# A two-helix minibinder against an antirestriction protein

A methionine of the target, an antirestriction protein, sits where a loop runs into a helix, within reach of both helices of a 71-residue minibinder. Around it lies a patch rich in nonpolar side chains, with a histidine and an arginine toward one end and a tyrosine and a lysine toward the other.

Target sequence: MVDTLSPVVTATKLTGHSRMCAIPRYFSAYMGAVEPAIYSVMGEWCGDYTGAYWHFFKLSNGGFFMAPDLQEPIELQNVQNYASEKVSQEAAGIALCLVAYNRLVWKYRDPVFDSAFHKLREYALEHREMESIFRLID

Starting binder: NNEKKITKEEQELLDDMLSNLNSAMAELDELEEQIAKNGGDPKLEKKLAETSEYAEDLIKKYIKYYKRVQQ

In silico complex, binder last:
Amino acid sequence: MVDTLSPVVTATKLTGHSRMCAIPRYFSAYMGAVEPAIYSVMGEWCGDYTGAYWHFFKLSNGGFFMAPDLQEPIELQNVQNYASEKVSQEAAGIALCLVAYNRLVWKYRDPVFDSAFHKLREYALEHREMESIFRLID
Amino acid sequence: NNEKKITKEEQELLDDMLSNLNSAMAELDELEEQIAKNGGDPKLEKKLAETSEYAEDLIKKYIKYYKRVQQ
């Protein structure tokens, strides 16, 4: 009898050429659509957003997310469900990317976005701010 | 449906840029592996810098063109 446990998903910040190549590697032909989709959700949820540097993260399960380099706590308000949360940079990025990936699923109907969504959701379920993330995206 | 159709020529250019970018990214991985094994070889470091600059330029061009043809 083999007793196996699912490995914990870990995030690694990308630097150098790994950062530069991340979006092309994860999203290939759609690399031009990914960042605008994420920025659009950010603009909707944060009326004061005027741009930021974004940290890129790879996930050990093959997922990816990016997080805004803004003063914490970051205040986000989902305009669709009226959730309002004060979150870390990582939690903001996770929530914003989950919504963006879901929108891209319906726009392009390509499995790459569904895969990206579910891999990031695995990480979100173990995140210290899981409750805020899931209230925002509900 | 308000989606634009891109032309065959536009799609071929996107495909070519993506193919060249994938080749450049693979070369970056090889160069970094060789540098880690060989330590500080000036020819490898120069090639890494050149390939990185080419890849960065190609990413920018791809994204700019992608946005133009998707409008």

Every structure and outcome here is a model's prediction, and none has been checked by experiment. Each design makes one or more replacements in the reference, the best binder so far, and is compared with it.

## The helical face around the target's Pro24

Carrying L18K+M25L+D29L+E32K, the binder is predicted to attach far less firmly. All four positions lie on helix 1. In the reference, Leu18 rests on the target's Ser28 and Ala29, Met25 covers its Cys21, Pro24 and Arg25, Asp29 forms a salt bridge with that arginine, and Glu32 hydrogen-bonds to its His17. The design has no reliable pose, so blame cannot be assigned, though removing two acids and adding two lysines probably suits an arginine-bearing face poorly.

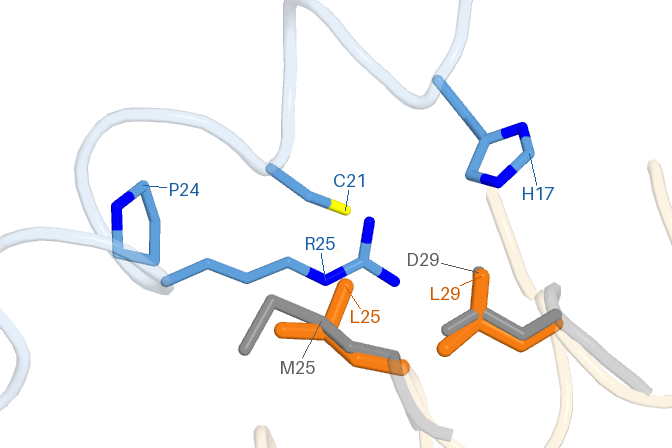
M25L and D29L, laid onto the reference pose near the target's His17, Cys21, Pro24 and Arg25, with old side chains gray, new ones orange and target residues blue. These views use one predicted model apiece and draw its polar contacts as dashes; the discussion ignores those that don't recur across predictions.

Computationally, the binder carrying I59L binds very unfavorably compared with the reference. Either side chain at this helix 2 position touches the target's Met20 and Pro24, but farther along, the binder's Tyr62 stops packing against the target's Ala29, and Ile63 leaves the target's Gly32. Moving the branch point by one carbon may change how the whole helix sits.

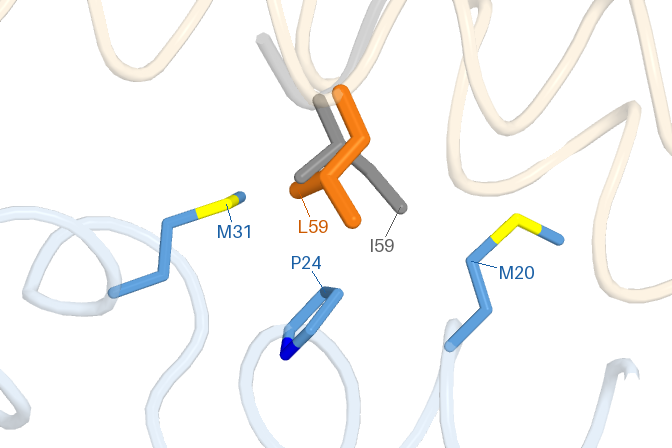
I59L beside the target's Met20, Pro24 and Met31.

In terms of binding, A55V presumably makes the binder superior to the reference. Alanine, a turn earlier on helix 2, only grazes the target's Met20, whereas valine packs against it. The two extra methyl groups likely fill spare room beside a greasy side chain. This design becomes the reference.

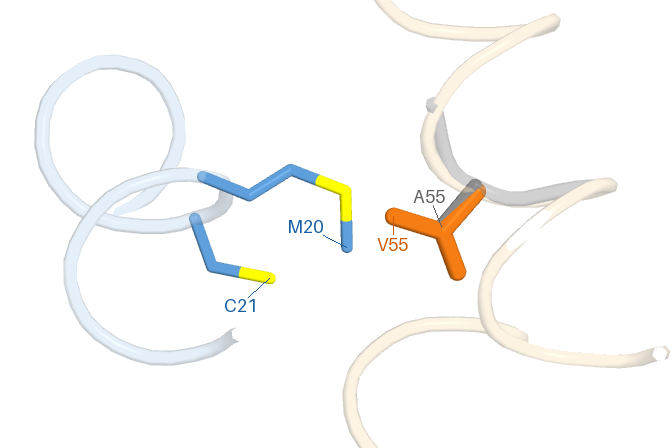
A55V beside the target's Met20 and Cys21.

With L18Y, the binder is expected to attach less firmly. On helix 1, leucine lies against the target's Ser28 and Ala29. Tyrosine keeps Ser28, trades Ala29 for Met31 and hydrogen-bonds to the backbone of Pro24. On helix 2, Ile59 gains the target's Met31, but Tyr62 and Ile63 lose the same packing as with I59L. The new bond apparently does not pay for accommodating the ring.

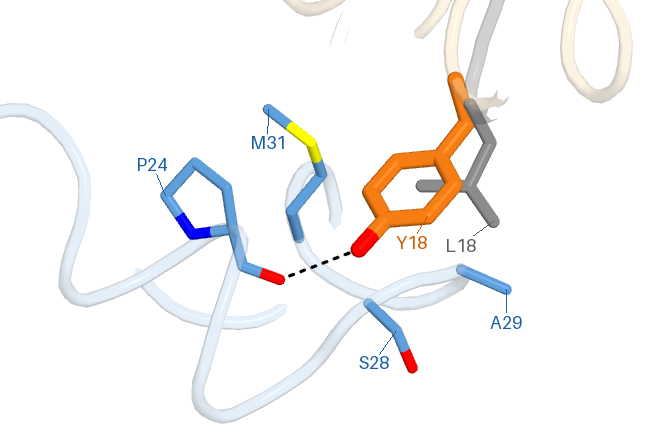
L18Y among the target's Pro24, Ser28, Ala29 and Met31.

The binder carrying L21M+D29N+L48V+I63V is computed to bind unfavorably compared with the reference. Met21 on helix 1 still meets the target's Pro24 and Met31, and Val63 on helix 2 still meets its Met31 and Gly32. Neutral Asn29, however, gives up the salt bridge to the target's Arg25, and the shorter Val48 on helix 2 hardly reaches its His17. Either loss could contribute.

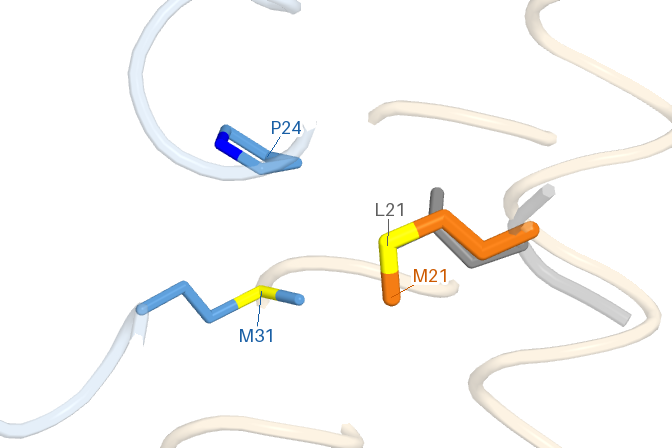
L21M beside the target's Pro24 and Met31.

L21W presumably makes the binder a far inferior partner for the target. Leucine touches the target's Pro24 and Met31, while tryptophan keeps only the proline. Its helix 1 neighbors suffer too: Leu18 leaves the target's Ser28, and Met25 loses both the target's Pro24 and a backbone hydrogen bond involving its Arg25. The indole seems too bulky for this central position.

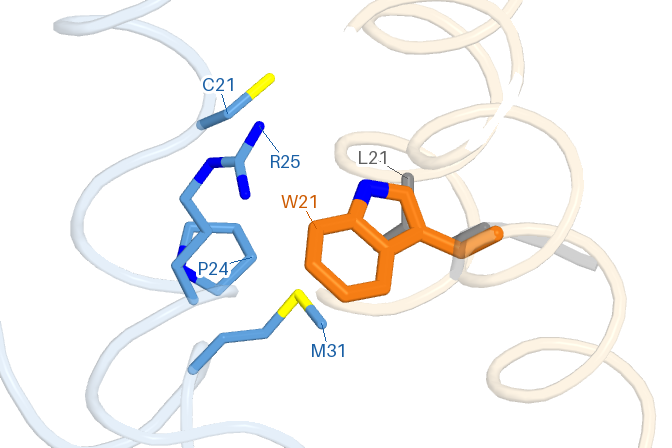
W at binder position 21 (L21W) among the target's Cys21, Pro24, Arg25 and Met31.

Carrying L28M, the binder should attach with about equal firmness, according to the prediction. This helix 1 leucine packs against the target's His17, and the longer methionine also reaches its Met20. The added contact brings no clear benefit, so leucine stays.

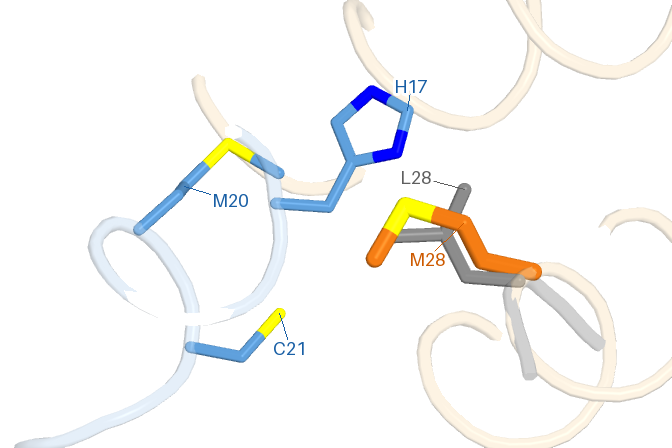
L28M near the target's His17, Met20 and Cys21.

## The target's Tyr30 and Tyr108

Computationally, the binder carrying N1D+N2E+Y66F+Q70R binds favorably compared with the reference. Near the end of helix 2, Tyr66 packs on the target's Gly32 and Ala33 and hydrogen-bonds to its Tyr108. Phenylalanine gives up that bond but packs on all of these and on the target's Tyr30. Gln70 only brushes the target's Tyr108, whereas Arg70 lies against its Tyr30.

In the binder's N-terminal loop, the new acids come just within reach of the target's Lys107, where the asparagines had no lasting contact, and Glu3 now packs on its Tyr108. Better aromatic packing and complementary charge are both plausible causes. All four replacements enter the reference.

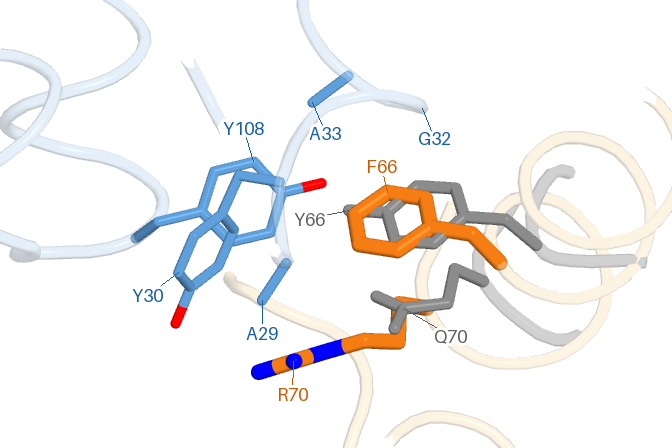
Y66F and Q70R among the target's Ala29, Tyr30, Gly32, Ala33 and Tyr108.

In terms of binding, E32G+Y62Q+K67N+R70Q presumably makes the binder inferior to the reference. Gly32 on helix 1 has no side chain to offer the target's His17. On helix 2, Gln62 keeps the target's Met31 but loses tyrosine's packing and backbone hydrogen bond at Ala29. Gln70 leaves the target's Tyr30, and the binder's Glu3 comes off Tyr108. Asn67 gains a hydrogen bond to the backbone of the target's Gly32, apparently too little to offset these losses.

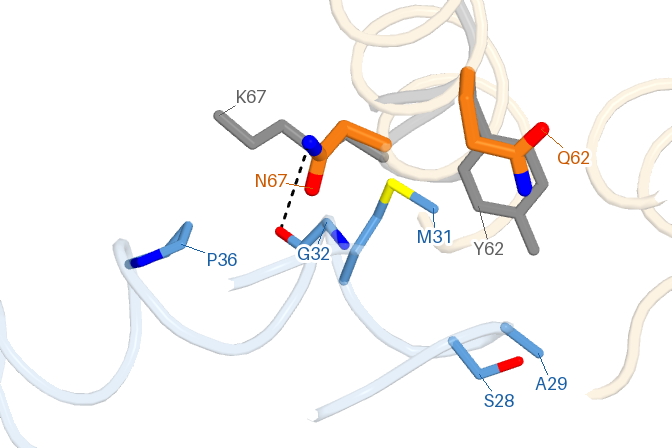
Y62Q and K67N near the target's Ser28, Ala29, Met31, Gly32 and Pro36.

With E33A+K37E+F66Y+K67Y, the binder is predicted to attach less firmly. Positions 33 and 37 on helix 1 have no stable target contact before or after. Tyr67 packs on the target's Gly32 and hydrogen-bonds to its backbone, and the binder's Glu3 gains a hydrogen bond to Tyr108. Yet Tyr66 only skims the target's Ala29, Tyr30 and Tyr108, where phenylalanine packs closely. That loosening is a likely cost, though the neighboring new ring may be partly responsible.

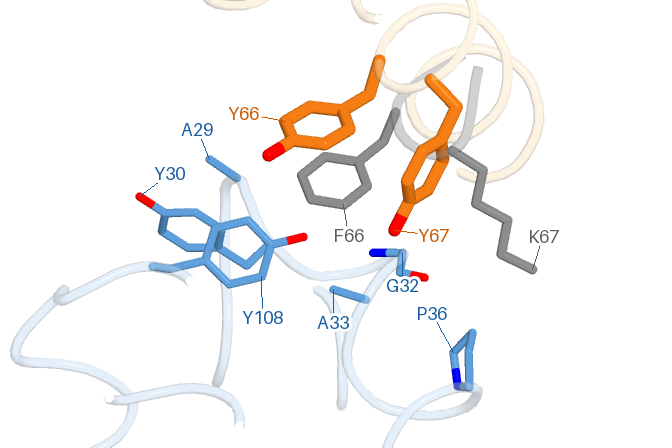
F66Y and K67Y among the target's Ala29, Tyr30, Gly32, Ala33, Pro36 and Tyr108.

The binder carrying K67R is computed to bind comparably to the reference. Lysine lightly touches the target's Gly32 and Pro36, while arginine packs on both and hydrogen-bonds to the glycine's backbone. Asparagine, tyrosine and arginine all make this bond without yielding a better design, perhaps because water serves that backbone equally well. Lysine stays.

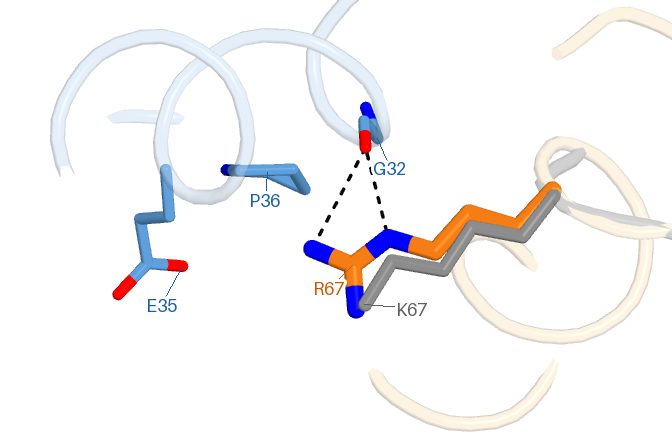
K67R near the target's Gly32, Glu35 and Pro36.

## The two ends of the site

For binding the target, S52A presumably leaves the binder on par with the reference. This helix 2 serine just grazes the target's Met20, and alanine settles against its His17 instead. The hydroxyl seems dispensable, but the replacement is not kept.

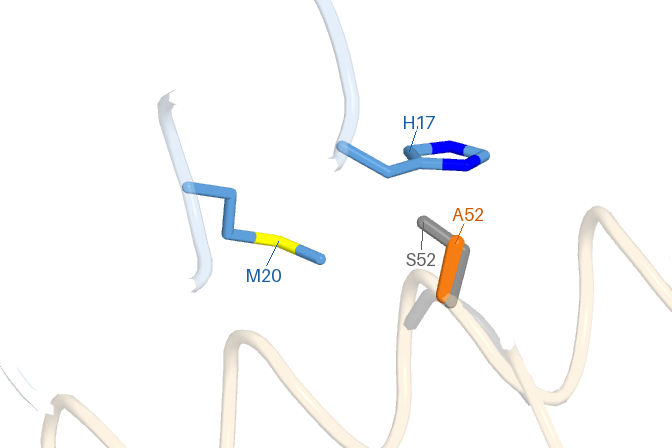
S52A near the target's His17 and Met20.

Carrying E3A, the binder is expected to attach about as firmly as before. At the opposite end of the site, Glu3 in the N-terminal loop packs on the target's Tyr108 and shares a backbone-to-backbone hydrogen bond with its Lys107. Alanine lacks that bond but packs on both residues, suggesting that the acid is not essential. The reference is unchanged.

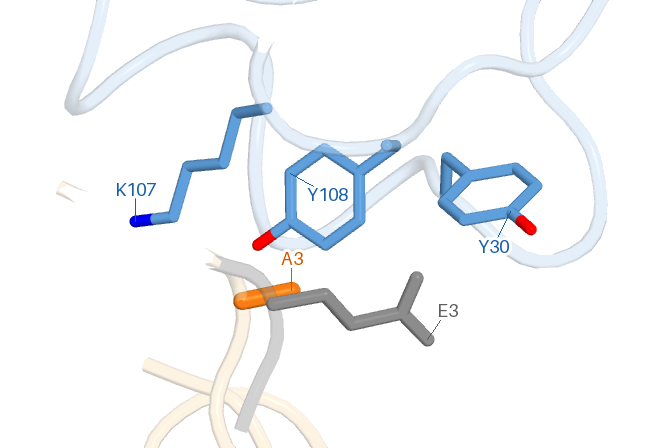
E3A near the target's Tyr30, Lys107 and Tyr108.

## The target's Ser28–Ala29 loop and its surroundings

Computationally, the binder carrying L18Y+L28F+E32S+E56I binds very unfavorably compared with the reference. Tyr18 again trades the target's Ala29 for Met31 and bonds to the backbone of Pro24. Phe28 keeps the target's His17, but the short Ser32 loses it. On helix 2, Ile56 packs on the target's Met20 as glutamate does, yet Val55 and Ile59 slide off that methionine toward the target's His17 and Met31 respectively, and Ile63 leaves its Gly32. L18Y is harmful alone, and the other replacements probably add to the disturbance.

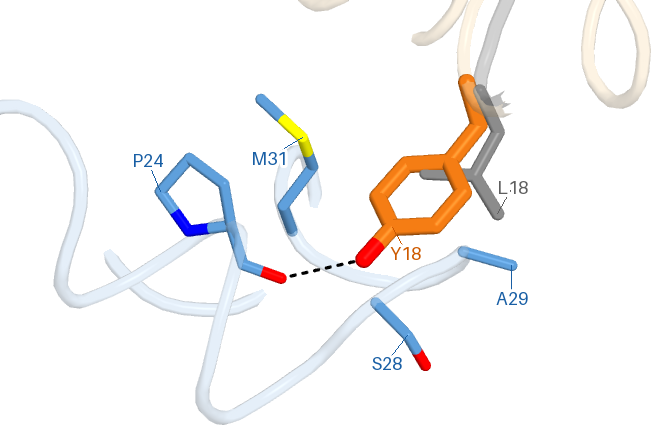
L18Y among the target's Pro24, Ser28, Ala29 and Met31.

In terms of binding, E2D+L18Y+M25K+F66E presumably makes the binder far inferior to the reference. No dependable pose emerges, so only the old contacts can guide us. Glu2 scarcely touches the target's Lys107, but the binder's Met25 and Phe66 each cover a largely nonpolar surface, where a charge would likely be costly to bury. The unfavorable Tyr18 is also present.

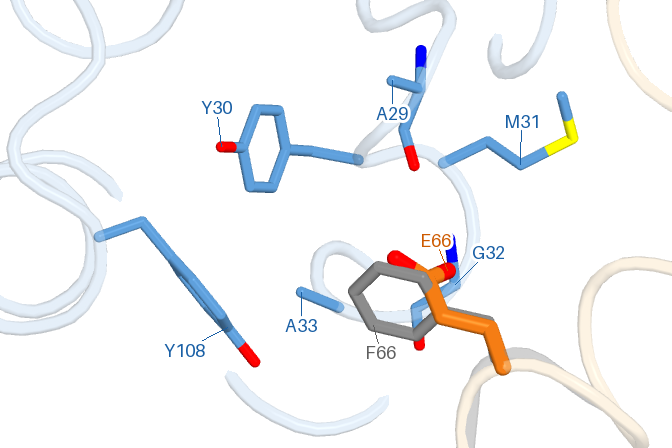
F66E, laid onto the reference pose among the target's Ala29, Tyr30, Met31, Gly32, Ala33 and Tyr108.

With E32Y+S52L+E56I+Y62L, the binder is predicted to attach much less firmly. Its placement is again too uncertain to read new contacts. The design removes the glutamate that bonds to the target's His17 and the tyrosine that bonds to its Ala29 backbone, while putting branched hydrocarbons beside its Met20. Lost hydrogen bonds and crowding are both possible explanations.

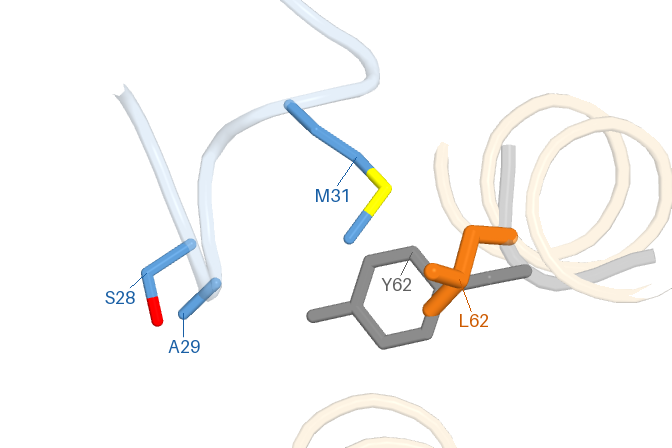
Y62L, laid onto the reference pose near the target's Ser28, Ala29 and Met31.

The binder carrying Y62H is computed to bind comparably to the reference. Histidine preserves this helix 2 position's packing on the target's Ala29 and Met31 without the backbone hydrogen bond. A flat ring may therefore matter more than the hydroxyl, consistent with glutamine and leucine appearing in poorer designs, although neither is tested alone. Tyrosine stays.

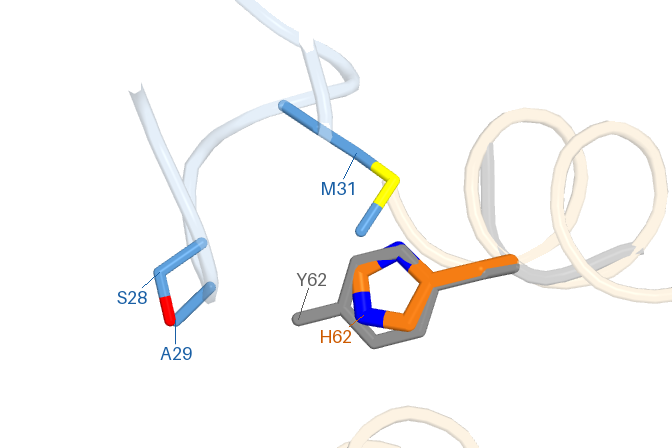
Y62H near the target's Ser28, Ala29 and Met31.

## The whole interface

The best design overall carries N1D+N2E+A55V+Y66F+Q70R. It has a confidently modelled interface and is predicted to bind better than the starting binder.

Final binder: DEEKKITKEEQELLDDMLSNLNSAMAELDELEEQIAKNGGDPKLEKKLAETSEYVEDLIKKYIKYFKRVRQ

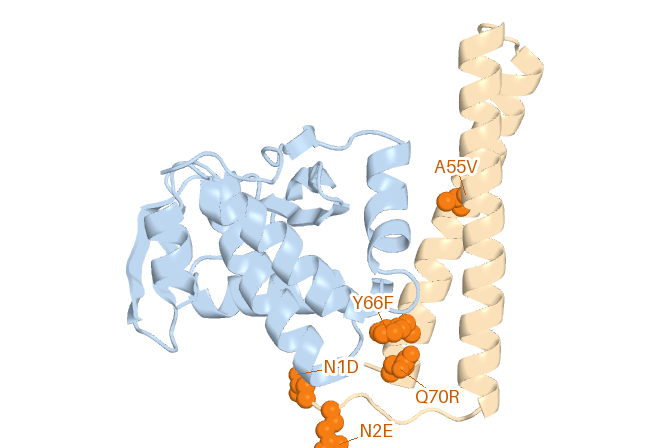
The final complex, with the target pale blue, the binder pale orange and side chains that differ from the start as orange spheres.

The predictions favor a closely fitted nonpolar center. The binder's Leu18, Leu21, Met25, Ile59 and Ile63 cover the target from Met20 to Gly32, and Val55 improves on alanine against the target's Met20. Shape appears to matter here: tyrosine at binder position 18, tryptophan at 21 and even leucine at 59 each disturb other contacts and weaken predicted binding.

Beside this center, the predictions favor a ring at binder position 62, either tyrosine or histidine. On evidence from combined replacements only, they also favor Phe66 and Arg70 against the target's Tyr30, an acidic N-terminus near its Lys107, and keeping Asp29 and Glu32 opposite its Arg25 and His17. Binder positions 3, 28, 52 and 67 tolerate the single replacements tried, without clear gain. The things to avoid are extra bulk in the center, probably charges on the nonpolar patches, and any new hydrogen bond that comes at the expense of existing packing.